Side-chain replacements in a minibinder against a Vulcanisaeta thiaminase-2/PQQC domain

The target is a thiaminase-2/PQQC domain-containing protein from an unclassified Vulcanisaeta, and the sequence used may be one domain of it.

Target sequence: MDTHNRLRELVDDLWDRYVRHEFVERLRNGTLPKDVFRYYLIQDTKYVREMQRAVIMAAGRAPLSEALDVLNALFGNIERGAEVHEKIFNALSITDAEVNNTDFNLVNYAYTRHLHYYASRG

The site is mostly helical. Target residues F23, V24, L27, F37 and L41 form a hydrophobic patch, bordered by a loop from G30 to P33. Another helical stretch presents V84, I88, A91 and L92, and charged residues such as R20, R28 and K34 lie around these surfaces.

The 93-residue starting binder: MKKRRGIIVRLGDYILFLDASKDEDGDVYVDVYIRRVSEPRKAPKKLLEIEFDPRTNRFKMTVESTDDDFDVEFDDDFFYELKFLALSFLLRF

Predicted structure:
Amino acid sequence: MDTHNRLRELVDDLWDRYVRHEFVERLRNGTLPKDVFRYYLIQDTKYVREMQRAVIMAAGRAPLSEALDVLNALFGNIERGAEVHEKIFNALSITDAEVNNTDFNLVNYAYTRHLHYYASRG
Amino acid sequence: MKKRRGIIVRLGDYILFLDASKDEDGDVYVDVYIRRVSEPRKAPKKLLEIEFDPRTNRFKMTVESTDDDFDVEFDDDFFYELKFLALSFLLRF
């Protein structure tokens, strides 16, 4: 448990520092172009999908009661986000095909592979 | 002709009111208001405004100073998703 929590905290910090912080900073200072925003959104979508996979993998390795709590939280987050994600994708004309055909950037790839490695080992 | 459009979106325990408008120079704005789902009688409070300048093709956010008692500001993930939602709505206008 402590190892999983420390890993999640480290990955969240790096993701926030290199991806979300740059997005927010450029939005605040008026230097966020429309096509760059679409890029960030696609990368965030790819990240979220891989994080969901990692959570499911980790739940399969946990004791049953802990696994059920994790999966209930995951389903709650999916339900909360589904309406927002649908509206965002429609607003930007982003399709699943475009998301799938866009490569992970280096930071996103490192994060998602790191998440999957630790989720698969417990 | 009206140059405004609004939508209402639930995000967790909150209801968001997004109100987009366009000025005479062509700049597009979205104002984001919020209230708790549990407090339907309270007037929504303004959280932030985002502007899109079509001449520079860029966004800029203006944060409302100090509204103060709204505990939405305690959750960075909530504010991150809210900004994405506001930007996406503004682009459709």

The binder lays its helix across the hydrophobic surfaces, while its fifth strand makes backbone hydrogen bonds with target L27, L32 and K34. Structures and outcomes alike are computed, with each effect inferred from a predicted interface rather than measured. Every trial alters the working design, meaning the best so far, and is compared with it.

Trial 1 makes L85→W in the binder helix, where the leucine rests against target V84. The variant is probably a worse binder. It has no reliable placement on the target, so its contacts cannot be read, but tryptophan may be too bulky here.

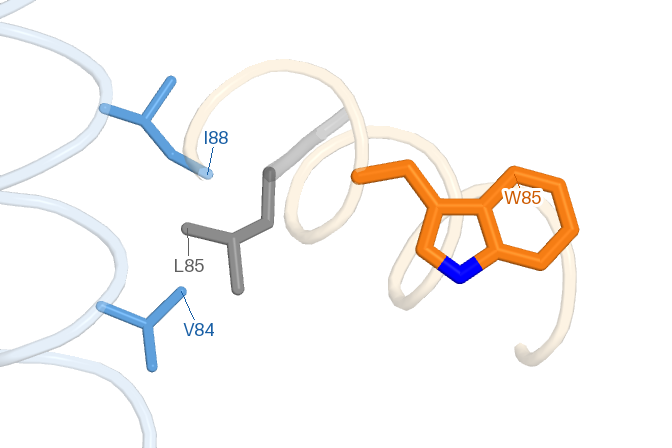
L85→W beside target V84 and I88, with the old side chain in gray, the new one in orange and target residues in blue. Dashes in these pictures mark polar contacts in a single prediction; a bond that most other predictions lack is treated as absent in the text.

Trial 2 combines L85→W with S88→L, at helix positions touching target V84 and I88 respectively. The pair is predicted to make the binder hold the target less well. The complex is uncertain, and since the tryptophan loses by itself, this says little about the leucine.

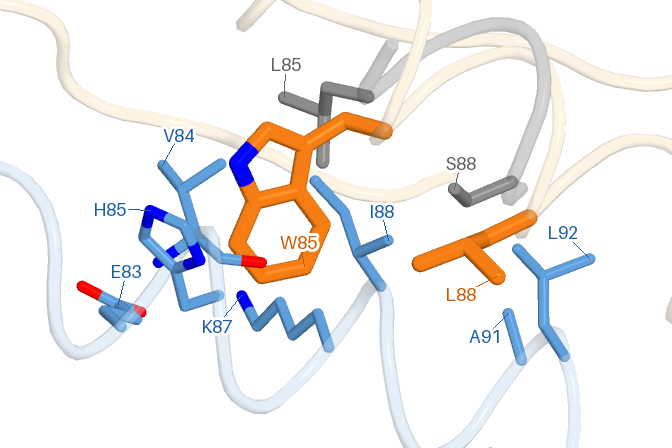
S88→L and L85→W overlaid on the earlier pose, near target V84, K87, I88 and L92.

Trial 3 makes R10→L and L87→F. Binder R10, in the first strand, has no steady partner, while helix residue L87 sits against target F23, L27 and F37. The model points to impaired binding, with no dependable pose. A rigid ring might crowd a space that suits leucine, though either replacement could be responsible.

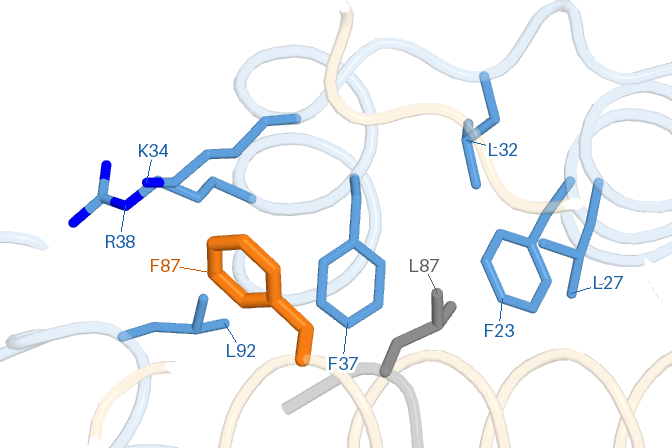
L87→F overlaid on the earlier pose, among target F23, L27, L32 and F37.

Trial 4 makes K60→T in the fifth strand, where the lysine lies against target G30. Predicted affinity is lower than the working design's, and the binder finds no clear position. Threonine generally suits strands, but it may lack the reach to cover the target loop as lysine does.

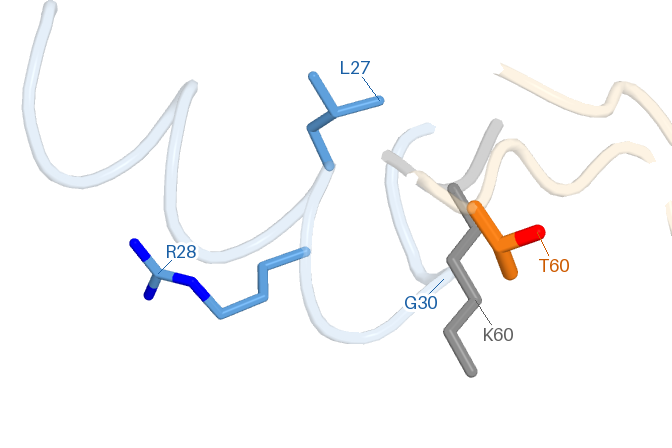
K60→T near target L27, R28 and G30.

Trial 5 makes F59→W and Y80→W. Binder F59 bonds through its backbone to target L32 and touches L32, K34 and F37, while helix residue Y80 meets target R20 and F23. This is probably a weaker binder, and its docking is unresolved. Both rings grow at occupied parts of the interface, so crowding at either is plausible.

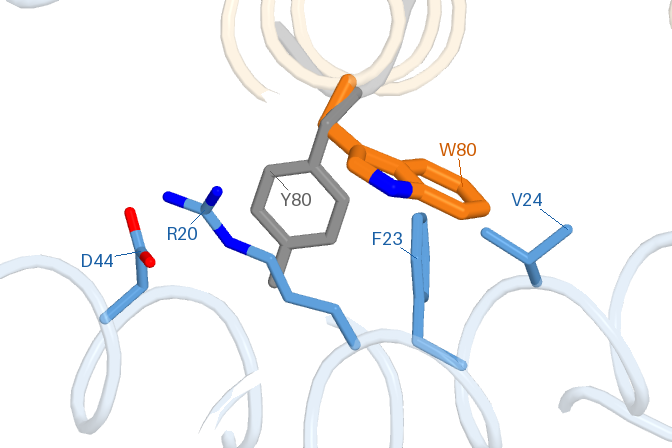
Y80→W overlaid on the earlier pose, with target R20, F23, V24 and D44.

Trial 6 makes N57→D and L85→Y. Binder N57 shares a backbone hydrogen bond with target K34, and binder L85 touches target V84. Together they are expected to weaken binding, and no trustworthy complex emerges. Aspartate can make the same backbone bond, so suspicion falls on another large ring at position 85, though the two are not separated.

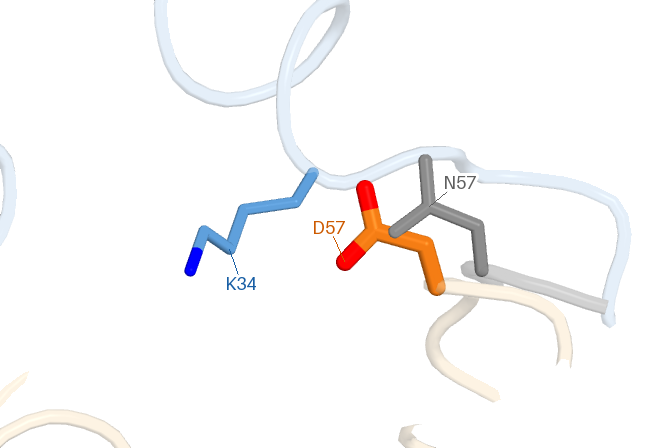
N57→D beside target K34.

Trial 7 makes S88→T, where the binder's serine meets target I88. The computed result is impaired binding, without a settled pose. Threonine adds only a methyl group, but it branches close to the backbone and suits helices rather poorly, which may matter where two helices approach closely.

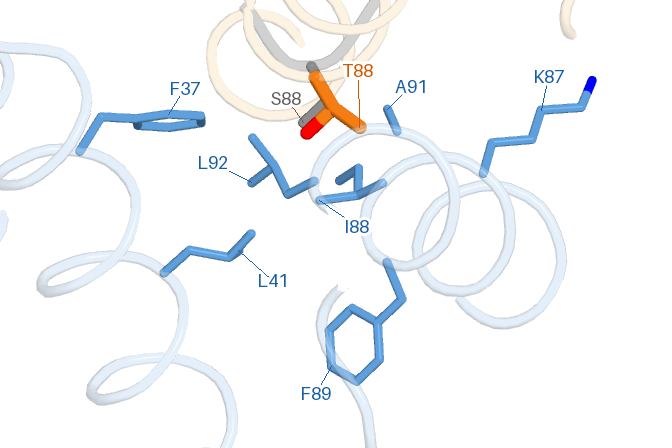
S88→T overlaid on the earlier pose, near target F37, I88, A91 and L92.

Trial 8 makes L91→D, replacing a helix residue that touches target K34, F37 and L92. The variant's modelled affinity falls below the working design's, and its placement is doubtful. Aspartate could in principle pair with the target's lysine, but losing hydrophobic cover and putting a charge beside nonpolar residues probably costs more.

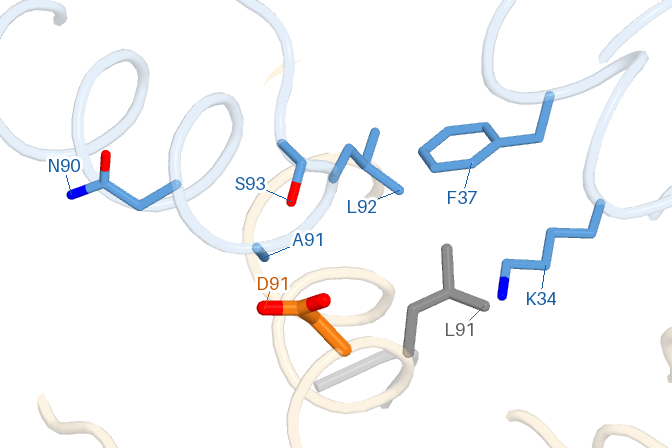
L91→D overlaid on the earlier pose, near target K34, F37 and L92.

Trial 9 makes R10→F and M61→W. Binder R10 has no lasting contact, whereas M61, in the fifth strand, bonds to the backbone of target L27 and lies against L27 and R28. The result is probably a poorer binder, with no credible pose. Tryptophan might disturb that backbone pairing, but the phenylalanine's share is unknown.

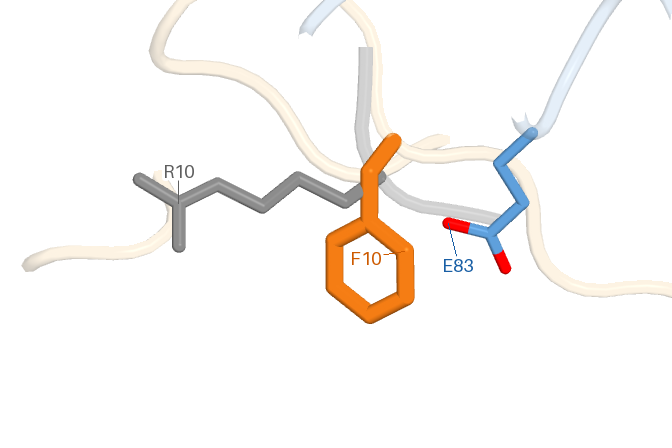
R10→F overlaid on the earlier pose, near target E83.

Trial 10 makes S88→D, again at the binder position facing target I88. The replacement is predicted to loosen binding, and the complex is poorly defined. Charge is unlikely to suit this nonpolar surface. With threonine also losing, and leucine losing in a pair, a simple inference is that the position needs something small.

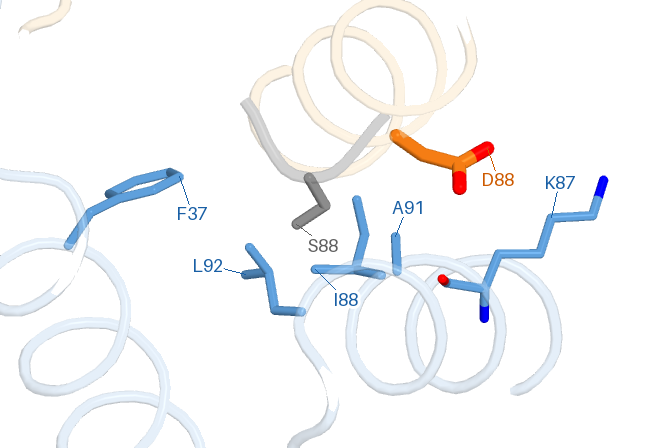
S88→D among target F37, K87, I88, A91 and L92.

Trial 11 makes F52→D and L85→A. Binder F52, in the fourth strand, only grazes target K34, and binder L85 contacts target V84. The model indicates impaired binding and cannot place the variant securely. Both replacements remove hydrophobic bulk, so the loss could arise at the interface or within the binder's own fold.

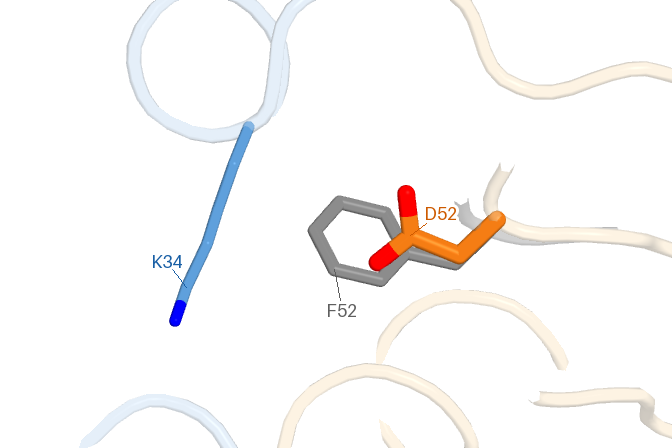
F52→D overlaid on the earlier pose, beside target K34.

Trial 12 makes K60→D, reversing the charge of the binder residue next to target G30. Affinity is predicted to be lower than the working design's, with no firm pose. Since neutral threonine also loses, charge reversal cannot be the whole explanation, and the shorter side chain may matter in both cases.

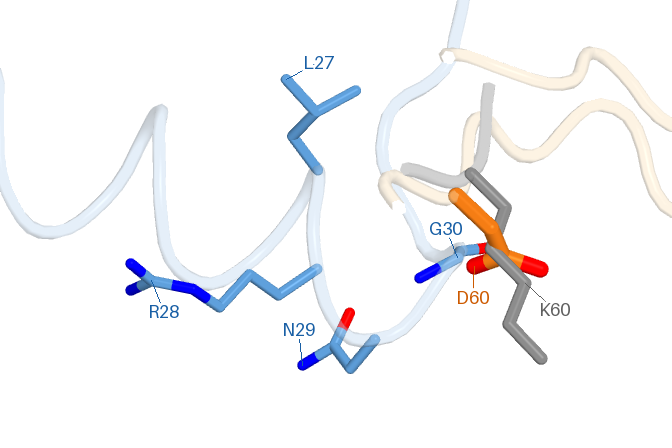
K60→D overlaid on the earlier pose, near target L27 through G30.

Trial 13 makes F52→W, enlarging the binder ring that brushes target K34. It is probably a worse binder, and its position on the target is uncertain. So slight an original contact does not explain this. Phenylalanine may instead fit the binder's own packing better than either tryptophan or aspartate.

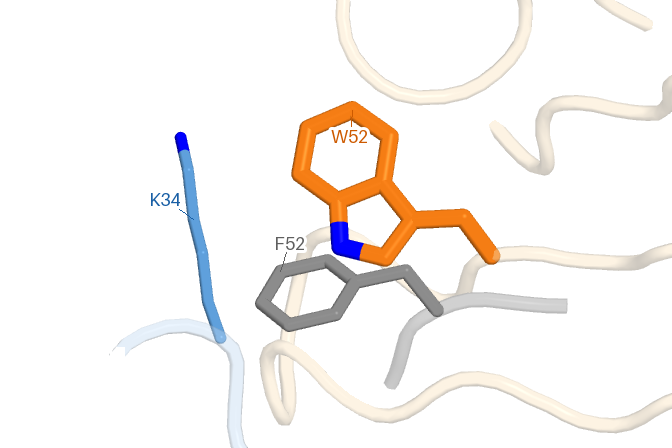
F52→W beside target K34.

Trial 14 makes R10→V and K60→V. The binder's arginine has no steady partner, and its lysine touches target G30. The pair is expected to reduce binding, and no convincing arrangement appears. Valine fits the pattern of shorter residues losing at position 60. Position 10 has changed only alongside other replacements, so its preference remains open.

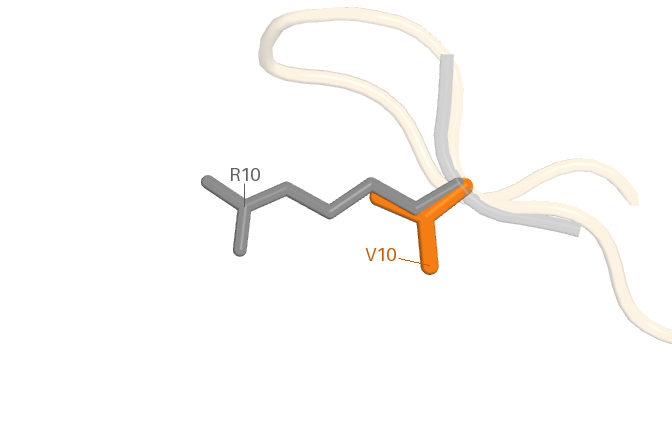
R10→V overlaid on the earlier pose, with no target residue close enough to draw.

Trial 15 makes F78→D at a binder helix position with no consistent target contact. The model predicts greatly improved binding. The aspartate forms a salt bridge with target R80, and the binder's first-strand region also engages: V9 meets target V84, the backbone of R10 bonds to target E83, and G12 pairs with the backbone of target R80. Exchanging an unengaged hydrophobic ring for a complementary charge probably anchors this edge of the interface. F78→D is carried forward into the working design.

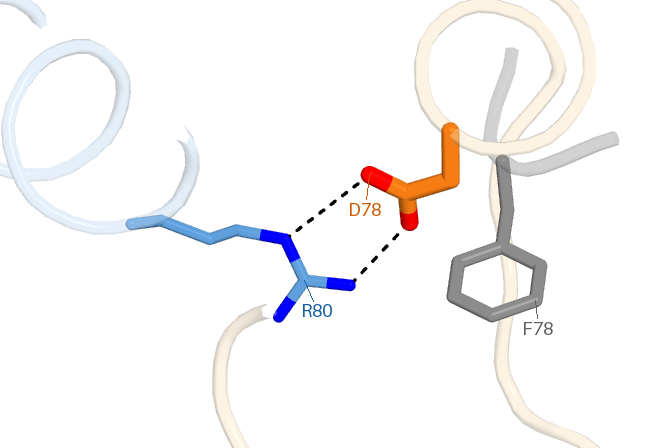
F78→D with target R80.

Trial 16 makes Y80→D and L85→M. In the updated working design, binder Y80 bonds to the backbone of target R20 and touches R20, F23 and V24, while binder L85 meets target V84 and I88. Predicted affinity is far lower, and no reliable pose remains. Losing the tyrosine's broad surface seems the more drastic change, but methionine cannot be cleared.

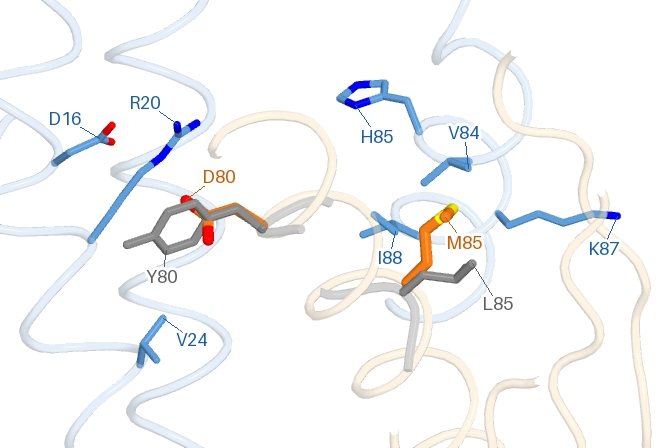
Y80→D and L85→M overlaid on the earlier pose, near target R20, V24, V84 and I88.

Trial 17 makes N57→D and F84→L. Binder N57 touches target K34 and bonds to its backbone, and helix residue F84 contacts target F23, F37, L41 and D44. This is probably a better binder. D57 keeps the backbone bond, and L84 retains only target F23 and F37. Binder Y80 leaves target F23 and V24 to lie against Y40 and hydrogen-bond with it. Binder F59 loses target F37, and binder D77 comes near the like-charged target D16.

The smaller leucine may free room for the tyrosine, and aspartate may suit the positive surroundings of target K34, though no salt bridge appears there. Neither earns separate credit, particularly as N57→D was also part of a losing pair. Both join the working design.

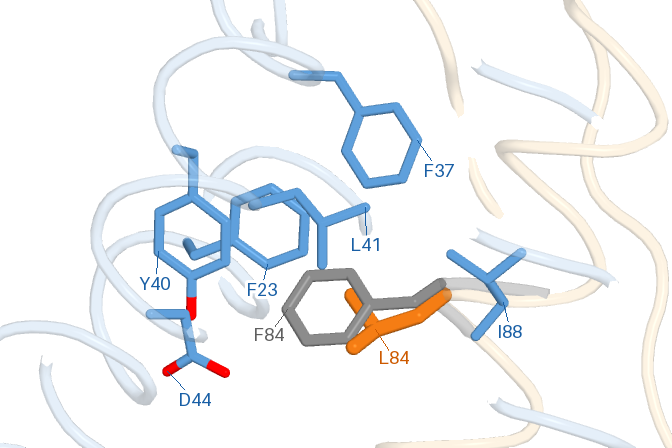
F84→L among target F23, F37, Y40, L41 and D44.

Trial 18 makes K83→L in the binder helix, where the lysine lies along target V24 and L27. The replacement is predicted to make binding much weaker. Leucine keeps only L27, and binder V9 loses target E83, V84 and K87. Binder F59 and Y80 regain target F37 and F23 respectively, and binder E81 gains a salt bridge with target R80, but these evidently do not compensate. Lysine's long hydrocarbon stem probably spans the patch in a way that leucine cannot.

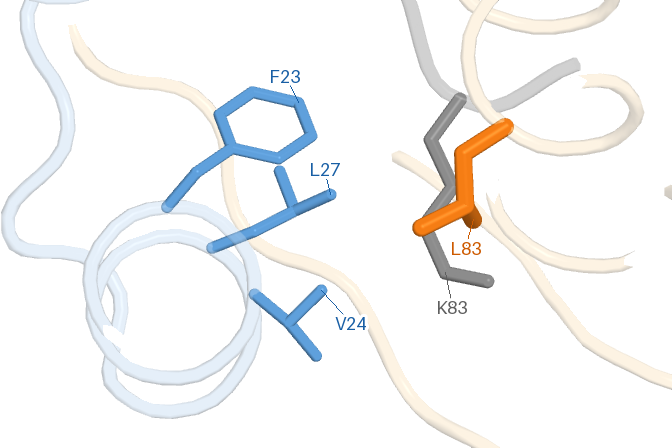
K83→L near target F23, V24 and L27.

Trial 19 returns to L85→W, now with the binder's leucine touching target V84 and I88. The model shows severely impaired binding. Tryptophan gives up I88 and lies against target E83, V84 and K87, exactly the residues that binder V9 loses. Added contacts from binder F59, Y80 and L91 do not offset this. The ring may displace the first strand, although K83→L costs the same V9 contacts. With tyrosine, alanine and methionine also in losing variants, leucine's particular fit probably matters.

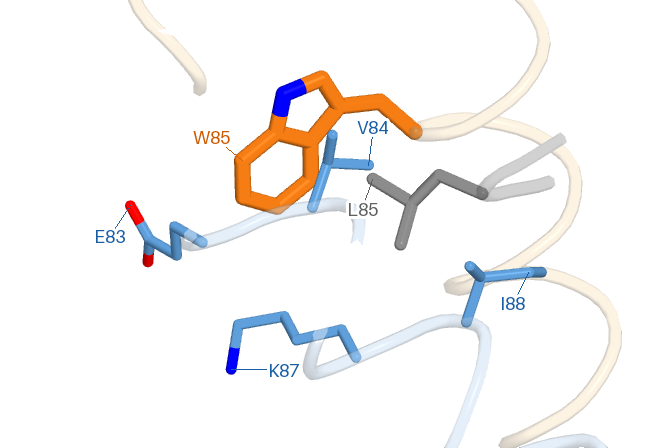
L85→W near target E83, V84, K87 and I88.

The best design overall comes from trial 17 and carries N57→D, F78→D and F84→L. It is predicted to bind far better than the start, with a confidently modelled interface.

Final sequence: MKKRRGIIVRLGDYILFLDASKDEDGDVYVDVYIRRVSEPRKAPKKLLEIEFDPRTDRFKMTVESTDDDFDVEFDDDDFYELKLLALSFLLRF

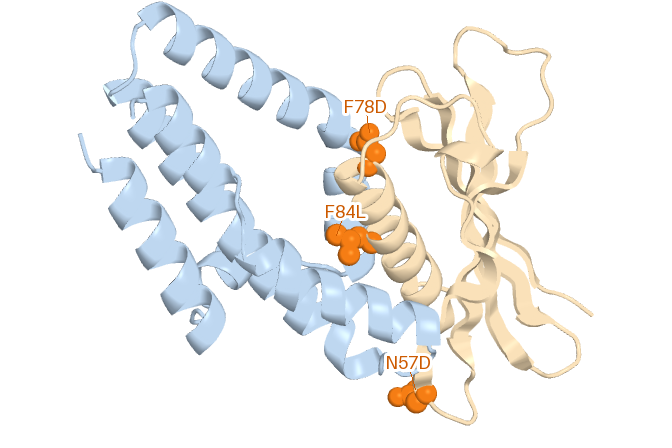
The final complex, with the target in pale blue, the binder in pale orange and side chains that differ from the start as orange spheres.

Against this target, the predictions favor moderately sized hydrophobic residues at the center. Binder L84 and L87 cover target F23 and F37, binder L85 meets target V84 and I88, and binder L91 reaches target F37 and L92. Binder position 88 does best as a small serine, position 83 as a long lysine across target V24 and L27, and position 80 as a tyrosine that hydrogen-bonds to target Y40 and D44.

At the edges, they favor preserving the backbone bonds from binder D57, F59 and M61 to target K34, L32 and L27, along with binder K60, F52 and the first-strand contacts of V9. Acidic residues suit the target's arginines: binder D77 pairs with R20, E64 with R28, and D78 with R80, the last being the only gain traced to a single replacement. The predictions argue against larger rings at occupied positions, charges facing the hydrophobic surfaces, and shorter substitutes for the lysines that lie along the target.